The target was a YlxR domain-containing protein from Bacillota. Its site consisted mostly of strands and loops, rich in arginine and lysine, with a small hydrophobic patch beside two acidic residues.

Target sequence: MKKVPLRKCIVTGEQHPKGEMLRVVLTPEDTIEIDPSGRKNGRGAYLYVTEETIEKAQKSRALERALKTKVPVEIYEELKNYVR

Starting 94-residue minibinder: GKIYIDEDFDEYDFNFTDKNGNKWDASLSPSEEGEGYLMLFIQNKKTKKRYSAIVRASEDGIDFKLIRVIRKESEEVKKLFLEAIEKLKKLARQ

Backbone model:
Amino acid sequence: MKKVPLRKCIVTGEQHPKGEMLRVVLTPEDTIEIDPSGRKNGRGAYLYVTEETIEKAQKSRALERALKTKVPVEIYEELKNYVR
Amino acid sequence: GKIYIDEDFDEYDFNFTDKNGNKWDASLSPSEEGEGYLMLFIQNKKTKKRYSAIVRASEDGIDFKLIRVIRKESEEVKKLFLEAIEKLKKLARQ
């Protein structure tokens, strides 16, 4: 039986199946990118994307802490396109 | 303990101090290079300078080999990654 990989949401601390999560990555080129594939090179963080978790991530600077770098405001706007 | 590089592997964080006493944050994560390859990220805690490299892990997860530095390659940066890899090997073999 094939087990389902889990990832922890940086905002809620709850684990979800990897396929239900969105990875945000700090790339080797020093850019912040949204990585739907989960395979892009870089330091990553996972978010279970809802309007609420995006707002909480921005207010709490959760991505900045997880990636240990500044995150452009444009990333938070772009995340809204992934809300299910 | 061993670092299990399987489909559940997400990220393995550690730190090291280089030969000059500088402290670095490091992380090991999946690589788009594919099977057996990992991305090793290091960042100087003081200056925030960052470097990335591709490493290859052994099947048993206790040995790691520097394959290449991604961007900004120099002898100094290669030495930093070799130092980071030595720390990683010690952690994996505990």

Every gain, loss and tie described here was estimated by computation, as was every structure, and none was measured.

At the start, an acidic binder loop spanning D8 to E11 faced target K3, R7 and R43, while the binder's strands covered target L26, P28 and N41 to R43. Each trial put two mutations into the template, the best design so far, so an outcome belonged to the pair.

Trial 1 combined M39Q and R50Y. Binder M39 lay against target N41 and G42, while R50 touched target L26 and bonded to D30 and T69. The variant scored far below the template. No reliable placement emerged, perhaps because tyrosine could not replace arginine's salt bridge.

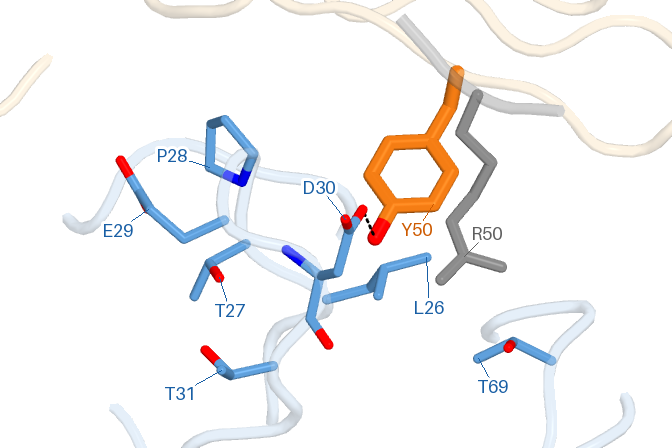
R50Y near target L26, D30 and T69, with the old side chain gray, the new one orange and target residues blue. Each close-up shows one of several predicted models, with close polar atoms joined by dashes; the text follows the consensus of the predictions, so the two can differ.

Trial 2 made F41N and S52N, where phenylalanine had covered target L26 and R43, and serine target P28. It scored below the template. Its position on the target was uncertain; polar asparagines probably suited this patch poorly.

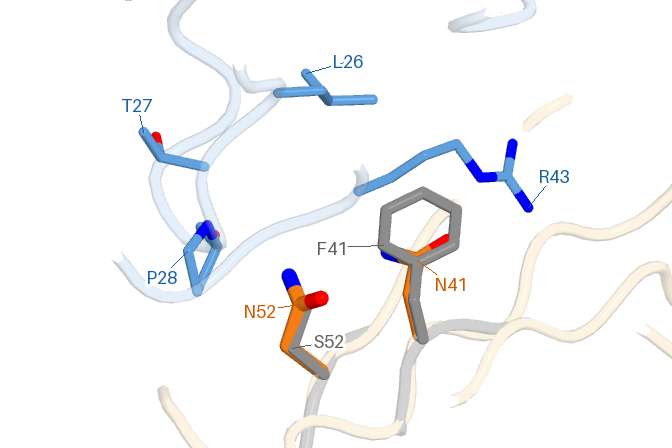
F41N and S52N overlaid on the earlier pose, near target L26, P28 and R43.

In trial 3, D13E lengthened a strand residue with no stable contact, and S29Q replaced a serine hydrogen-bonded to the target's G42 backbone. The pair scored above the template and was carried forward. E13 formed salt bridges with target R43 and K68, while Q29 lay along target R43 and bonded to the G44 backbone. Longer reach likely helped.

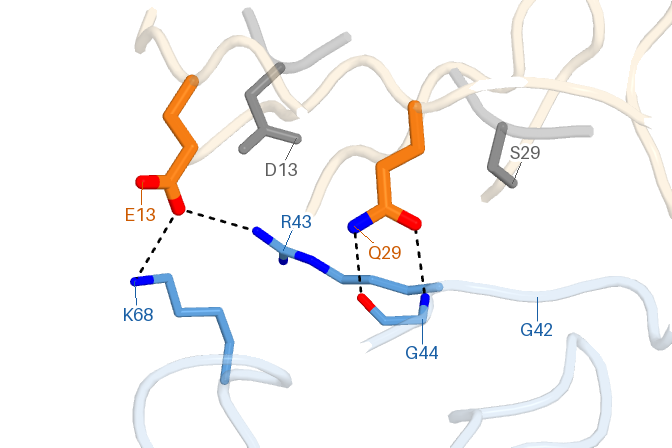
S29Q and D13E with target R43, G44 and K68.

Trial 4 put E7D and F9S in the acidic loop, where E7's backbone bonded to target R7 and F9 only grazed it. The result fell below the template. D7 met target L6 and Q15, S9 had no lasting contact, and salt bridges to target K3 and R43 were lost elsewhere, suggesting an unfavorable shift.

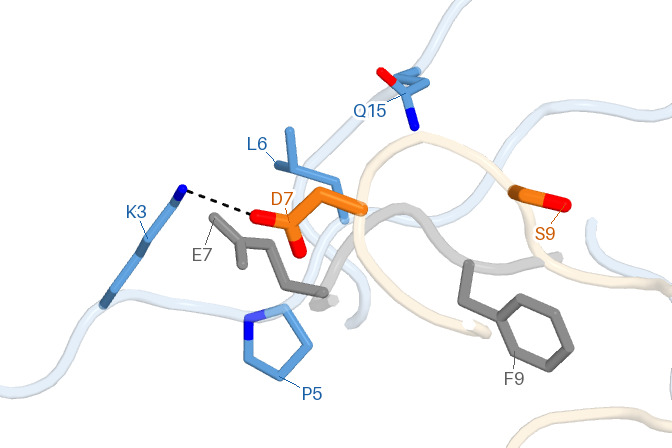
E7D and F9S near target L6 and Q15, with the old binder overlaid on the new pose.

Trial 5 tried E13F and Q29D, changing the partners of target R43, K68 and G44. It scored below the template. F13 hardly reached target R43, and D29 touched target G42 and R43 without the backbone bond. An uncharged ring probably made a poor substitute between two basic residues.

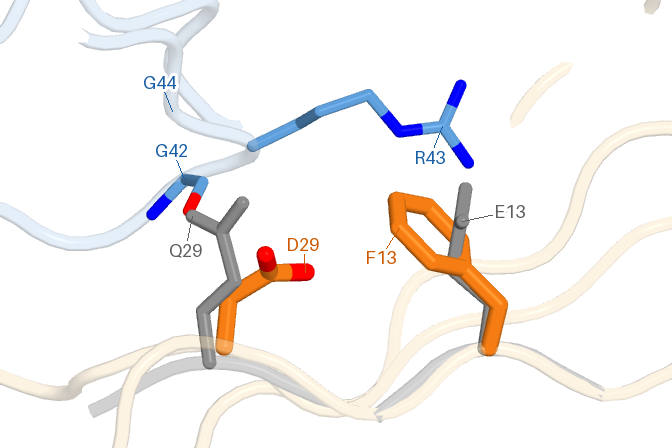
Q29D and E13F near target G42, R43 and G44, with the old binder superimposed on the new pose.

In trial 6, E11Q and E13D altered both glutamates paired with target R43, one of which also reached target K68. The score came in below the template's. Q11 merely brushed target G44, and D13 target R43. Aspartate kept the charge but was apparently too short.

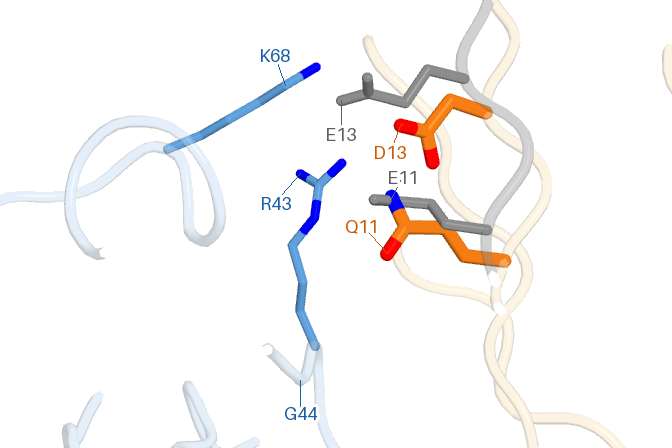
E13D and E11Q beside target R43, G44 and K68.

Trial 7 joined D8Y with Q29S. Binder D8 had bonded to target K3 and the L6 backbone, and Q29 to target G44. This design scored below the template. Y8 lay along target K3, V4 and P5, and S29 returned to target G42. The added packing seemingly did not repay the polar contacts given up.

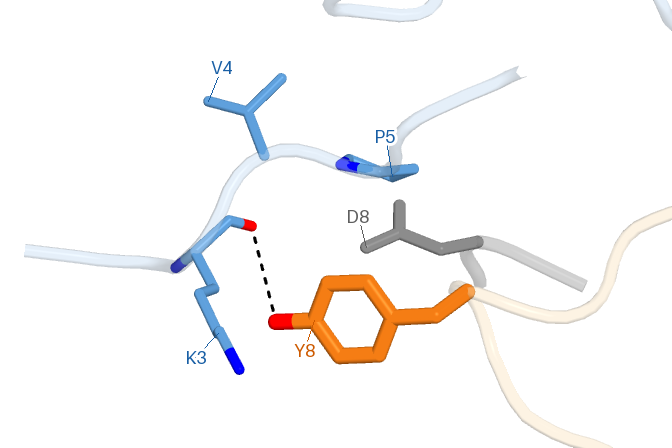
D8Y by target K3, V4 and P5, with the old binder placed on the new pose.

Trial 8 introduced E32Y, at a loop residue touching target R39, and M39F, at a strand residue touching target G42. Scoring above the template, it took its place. Y32 stayed against target R39, while F39 spread across target P28, N41 and G42. A flat ring plausibly suited the backbone exposed at glycine.

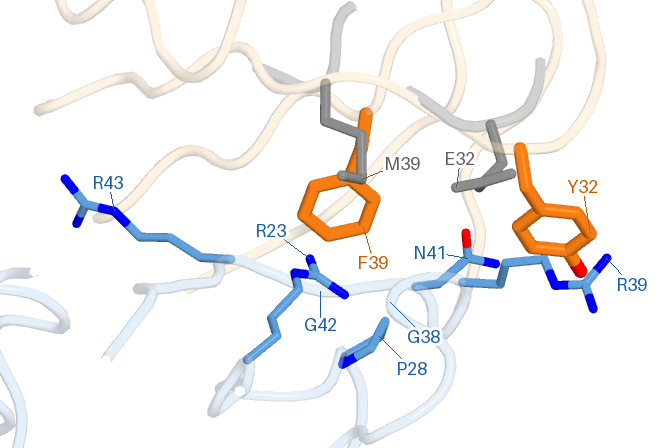
M39F and E32Y with target P28, R39, N41 and G42.

Trial 9 made E11M and F41W. The glutamate had paired with target R43, and the phenylalanine had rested on target L26 and R43. The variant scored far above the template and replaced it. M11 packed against target R43, W41 extended to target K68, and binder D25, S27 and Q43 gained bonds to these two residues. Covering their hydrocarbon stems while supplying polar partners may explain the gain.

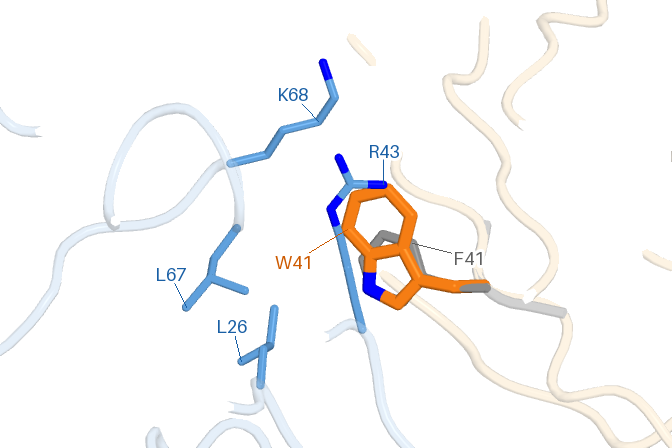
F41W among target L26, R43, L67 and K68.

Trial 10 tested F9D and Y32W. F9's backbone bonded to target R7, while Y32 now bonded to target K18 and leaned on R39. The pair landed far below the template. D9 kept the backbone bond, W32 bonded to target G38 instead of K18, and binder D8 lost its bonds to target K3 and L6, hinting at a disturbed loop.

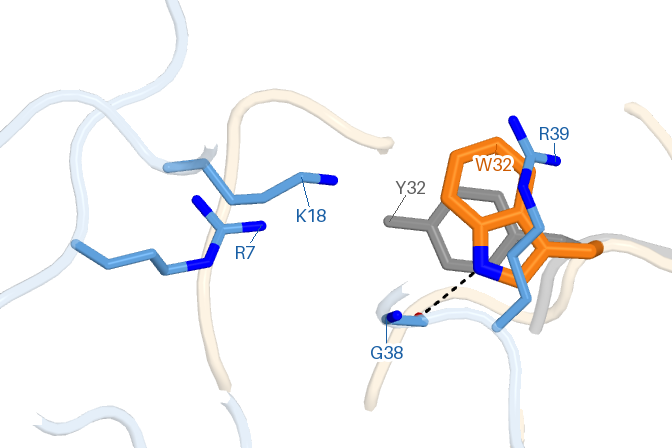
Y32W near target K18, G38 and R39.

In trial 11, Y32R changed the partner of target K18 and R39, and F39Y the ring over target P28, N41 and G42. It scored below the template. Y39 kept those contacts, but R32 brought a positive charge close to target K18, so repulsion was a likely contributor.

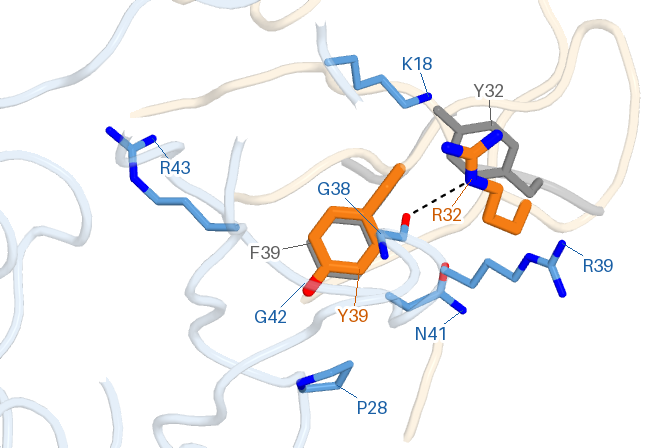
F39Y and Y32R with target K18, P28, R39 and N41.

Trial 12 paired E7W with E13Y, replacing glutamates that met target P5 and R7, and target R43, respectively. The score dropped far below the template's. W7 found no stable partner and Y13 only skimmed target R43. The lost salt bridge and rearranged loop contacts may both have mattered.

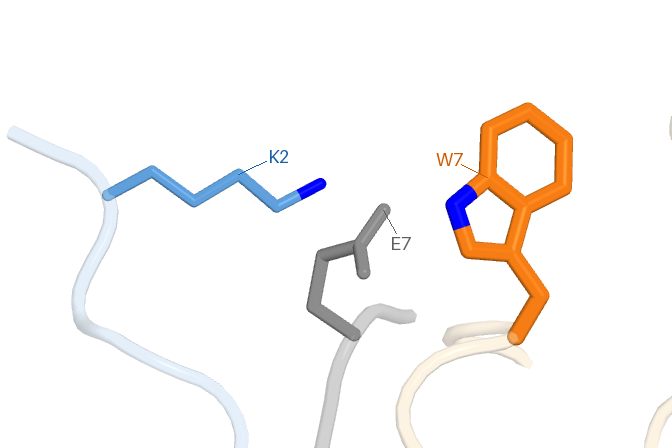
E7W near target K2, with the old binder overlaid on the new pose.

Trial 13 made E13K, at the salt bridge to target R43, and I70R, at a strand residue resting on target P28. It scored far below the template. No dependable complex was predicted, plausibly because the basic site repelled the added positive charge.

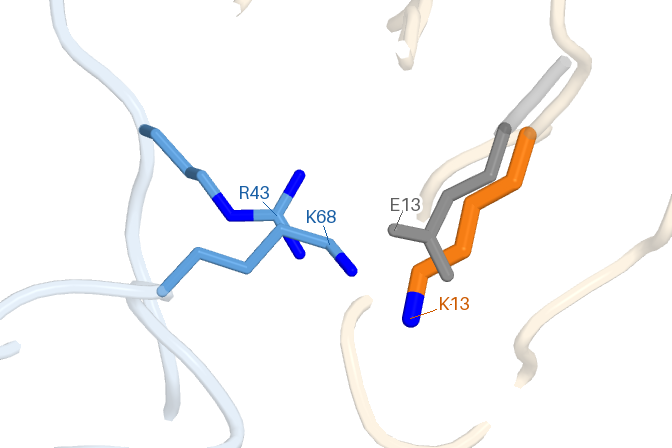
E13K superimposed on the earlier pose, near target R43 and K68.

Trial 14 combined E13D and Q43D, whose original side chains bonded to target R43 and the K68 backbone, respectively. The design came out far below the template. Neither aspartate held a contact, and binder W41 lost target K68. Both replacements were probably too short.

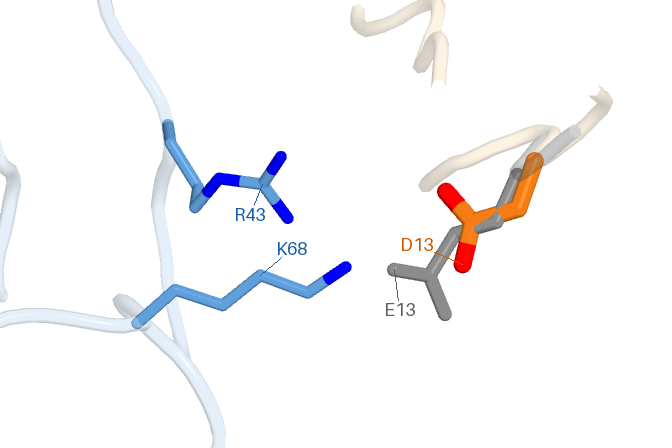
E13D beside target R43 and K68.

Trial 15 brought E33D and R50W. Binder E33 scarcely touched target N41, whereas R50 engaged target L26, D30 and T69. The variant scored about level with the template, which was retained. D33 hydrogen-bonded to target N41, and W50 covered target L26, P28 and D30, perhaps offsetting the loss of arginine's bonds.

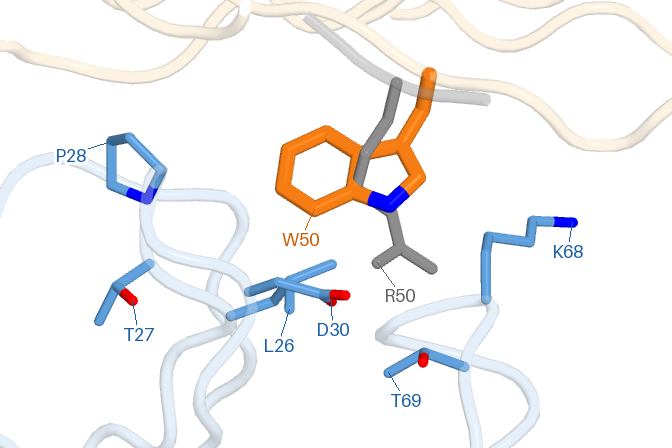
R50W with target L26, P28, D30 and T69.

In trial 16, D25T and R50M replaced strand residues salt-bridged to target K68 and D30, respectively. This scored below the template. T25 barely reached target K68, and M50 kept only target L26. Unlike tryptophan, methionine apparently offered little extra packing in return.

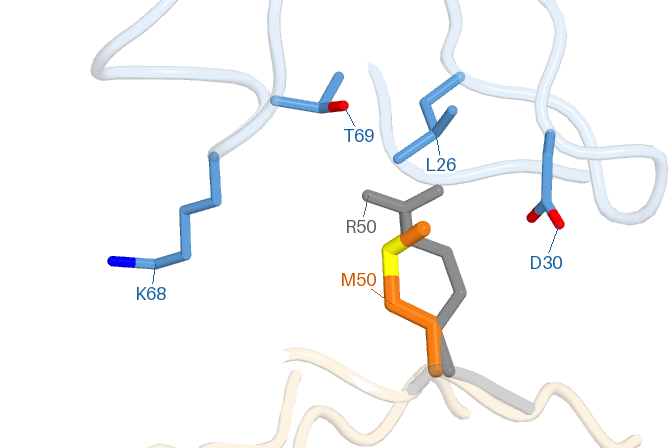
R50M near target L26, D30 and T69.

Trial 17 applied S27A and Q29R to strand residues hydrogen-bonded to target R43 and G44, respectively. The outcome was far below the template. The binder could not be placed with confidence, possibly because target R43 lost a hydroxyl partner and faced another arginine.

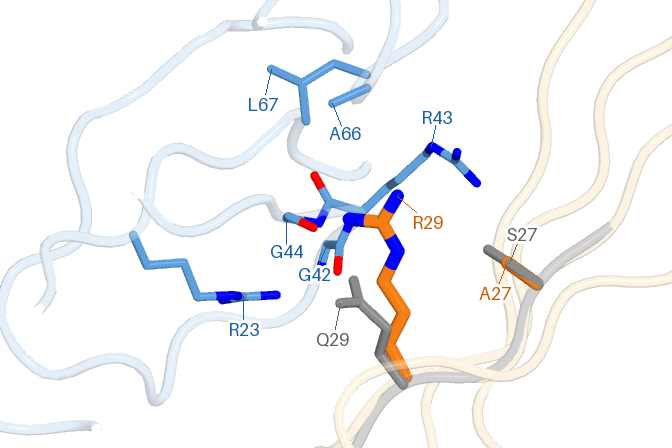
Q29R and S27A overlaid on the earlier pose, near target R23, R43 and G44.

Trial 18 made F9I and Y32W, at the residues bonded to target R7 and K18, respectively. It scored far below the template. I9 only grazed target R7, and W32 retained just target R39. As in trial 10, the cost could have come from removing phenylalanine, losing tyrosine's hydroxyl, or both.

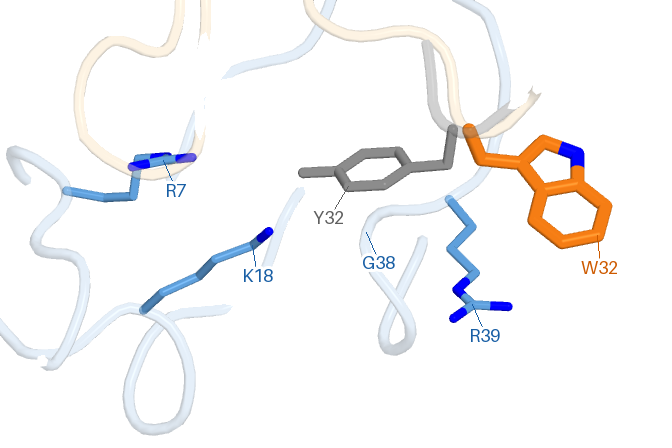
Y32W with target R7, K18, G38 and R39.

The best design overall came from trial 9. It carried E11M, D13E, S29Q, E32Y, M39F and F41W, scored far above the start, and had a confidently predicted interface.

Final sequence: GKIYIDEDFDMYEFNFTDKNGNKWDASLQPSYEGEGYLFLWIQNKKTKKRYSAIVRASEDGIDFKLIRVIRKESEEVKKLFLEAIEKLKKLARQ

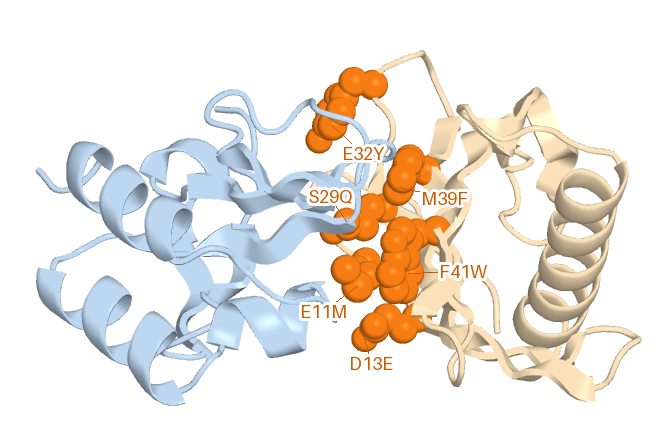
The final complex, with the target pale blue, the binder pale orange and side chains changed from the start as orange spheres.

The predictions favored a binder that surrounded target R43 and K68 with both packing and polar partners: M11 and W41 for hydrophobic cover, E13 and D25 for negative charge, and S27 and Q43 for hydrogen bonds. Nearby, they favored glutamine at binder position 29 to reach the target backbone, an aromatic ring at 39, and tyrosine at 32 beside target K18. Binder E7 to D10 held the target's N-terminal stretch, and binder R50 paired with target D30, although tryptophan there was tolerated alongside E33D.

Although no mutation was tested alone, the predictions argued against shortening binder residues 13, 29 or 43, placing positive charge at 13, 29 or 32, using aromatics at 13 or tryptophan at 32, and replacing E7, D8 or F9.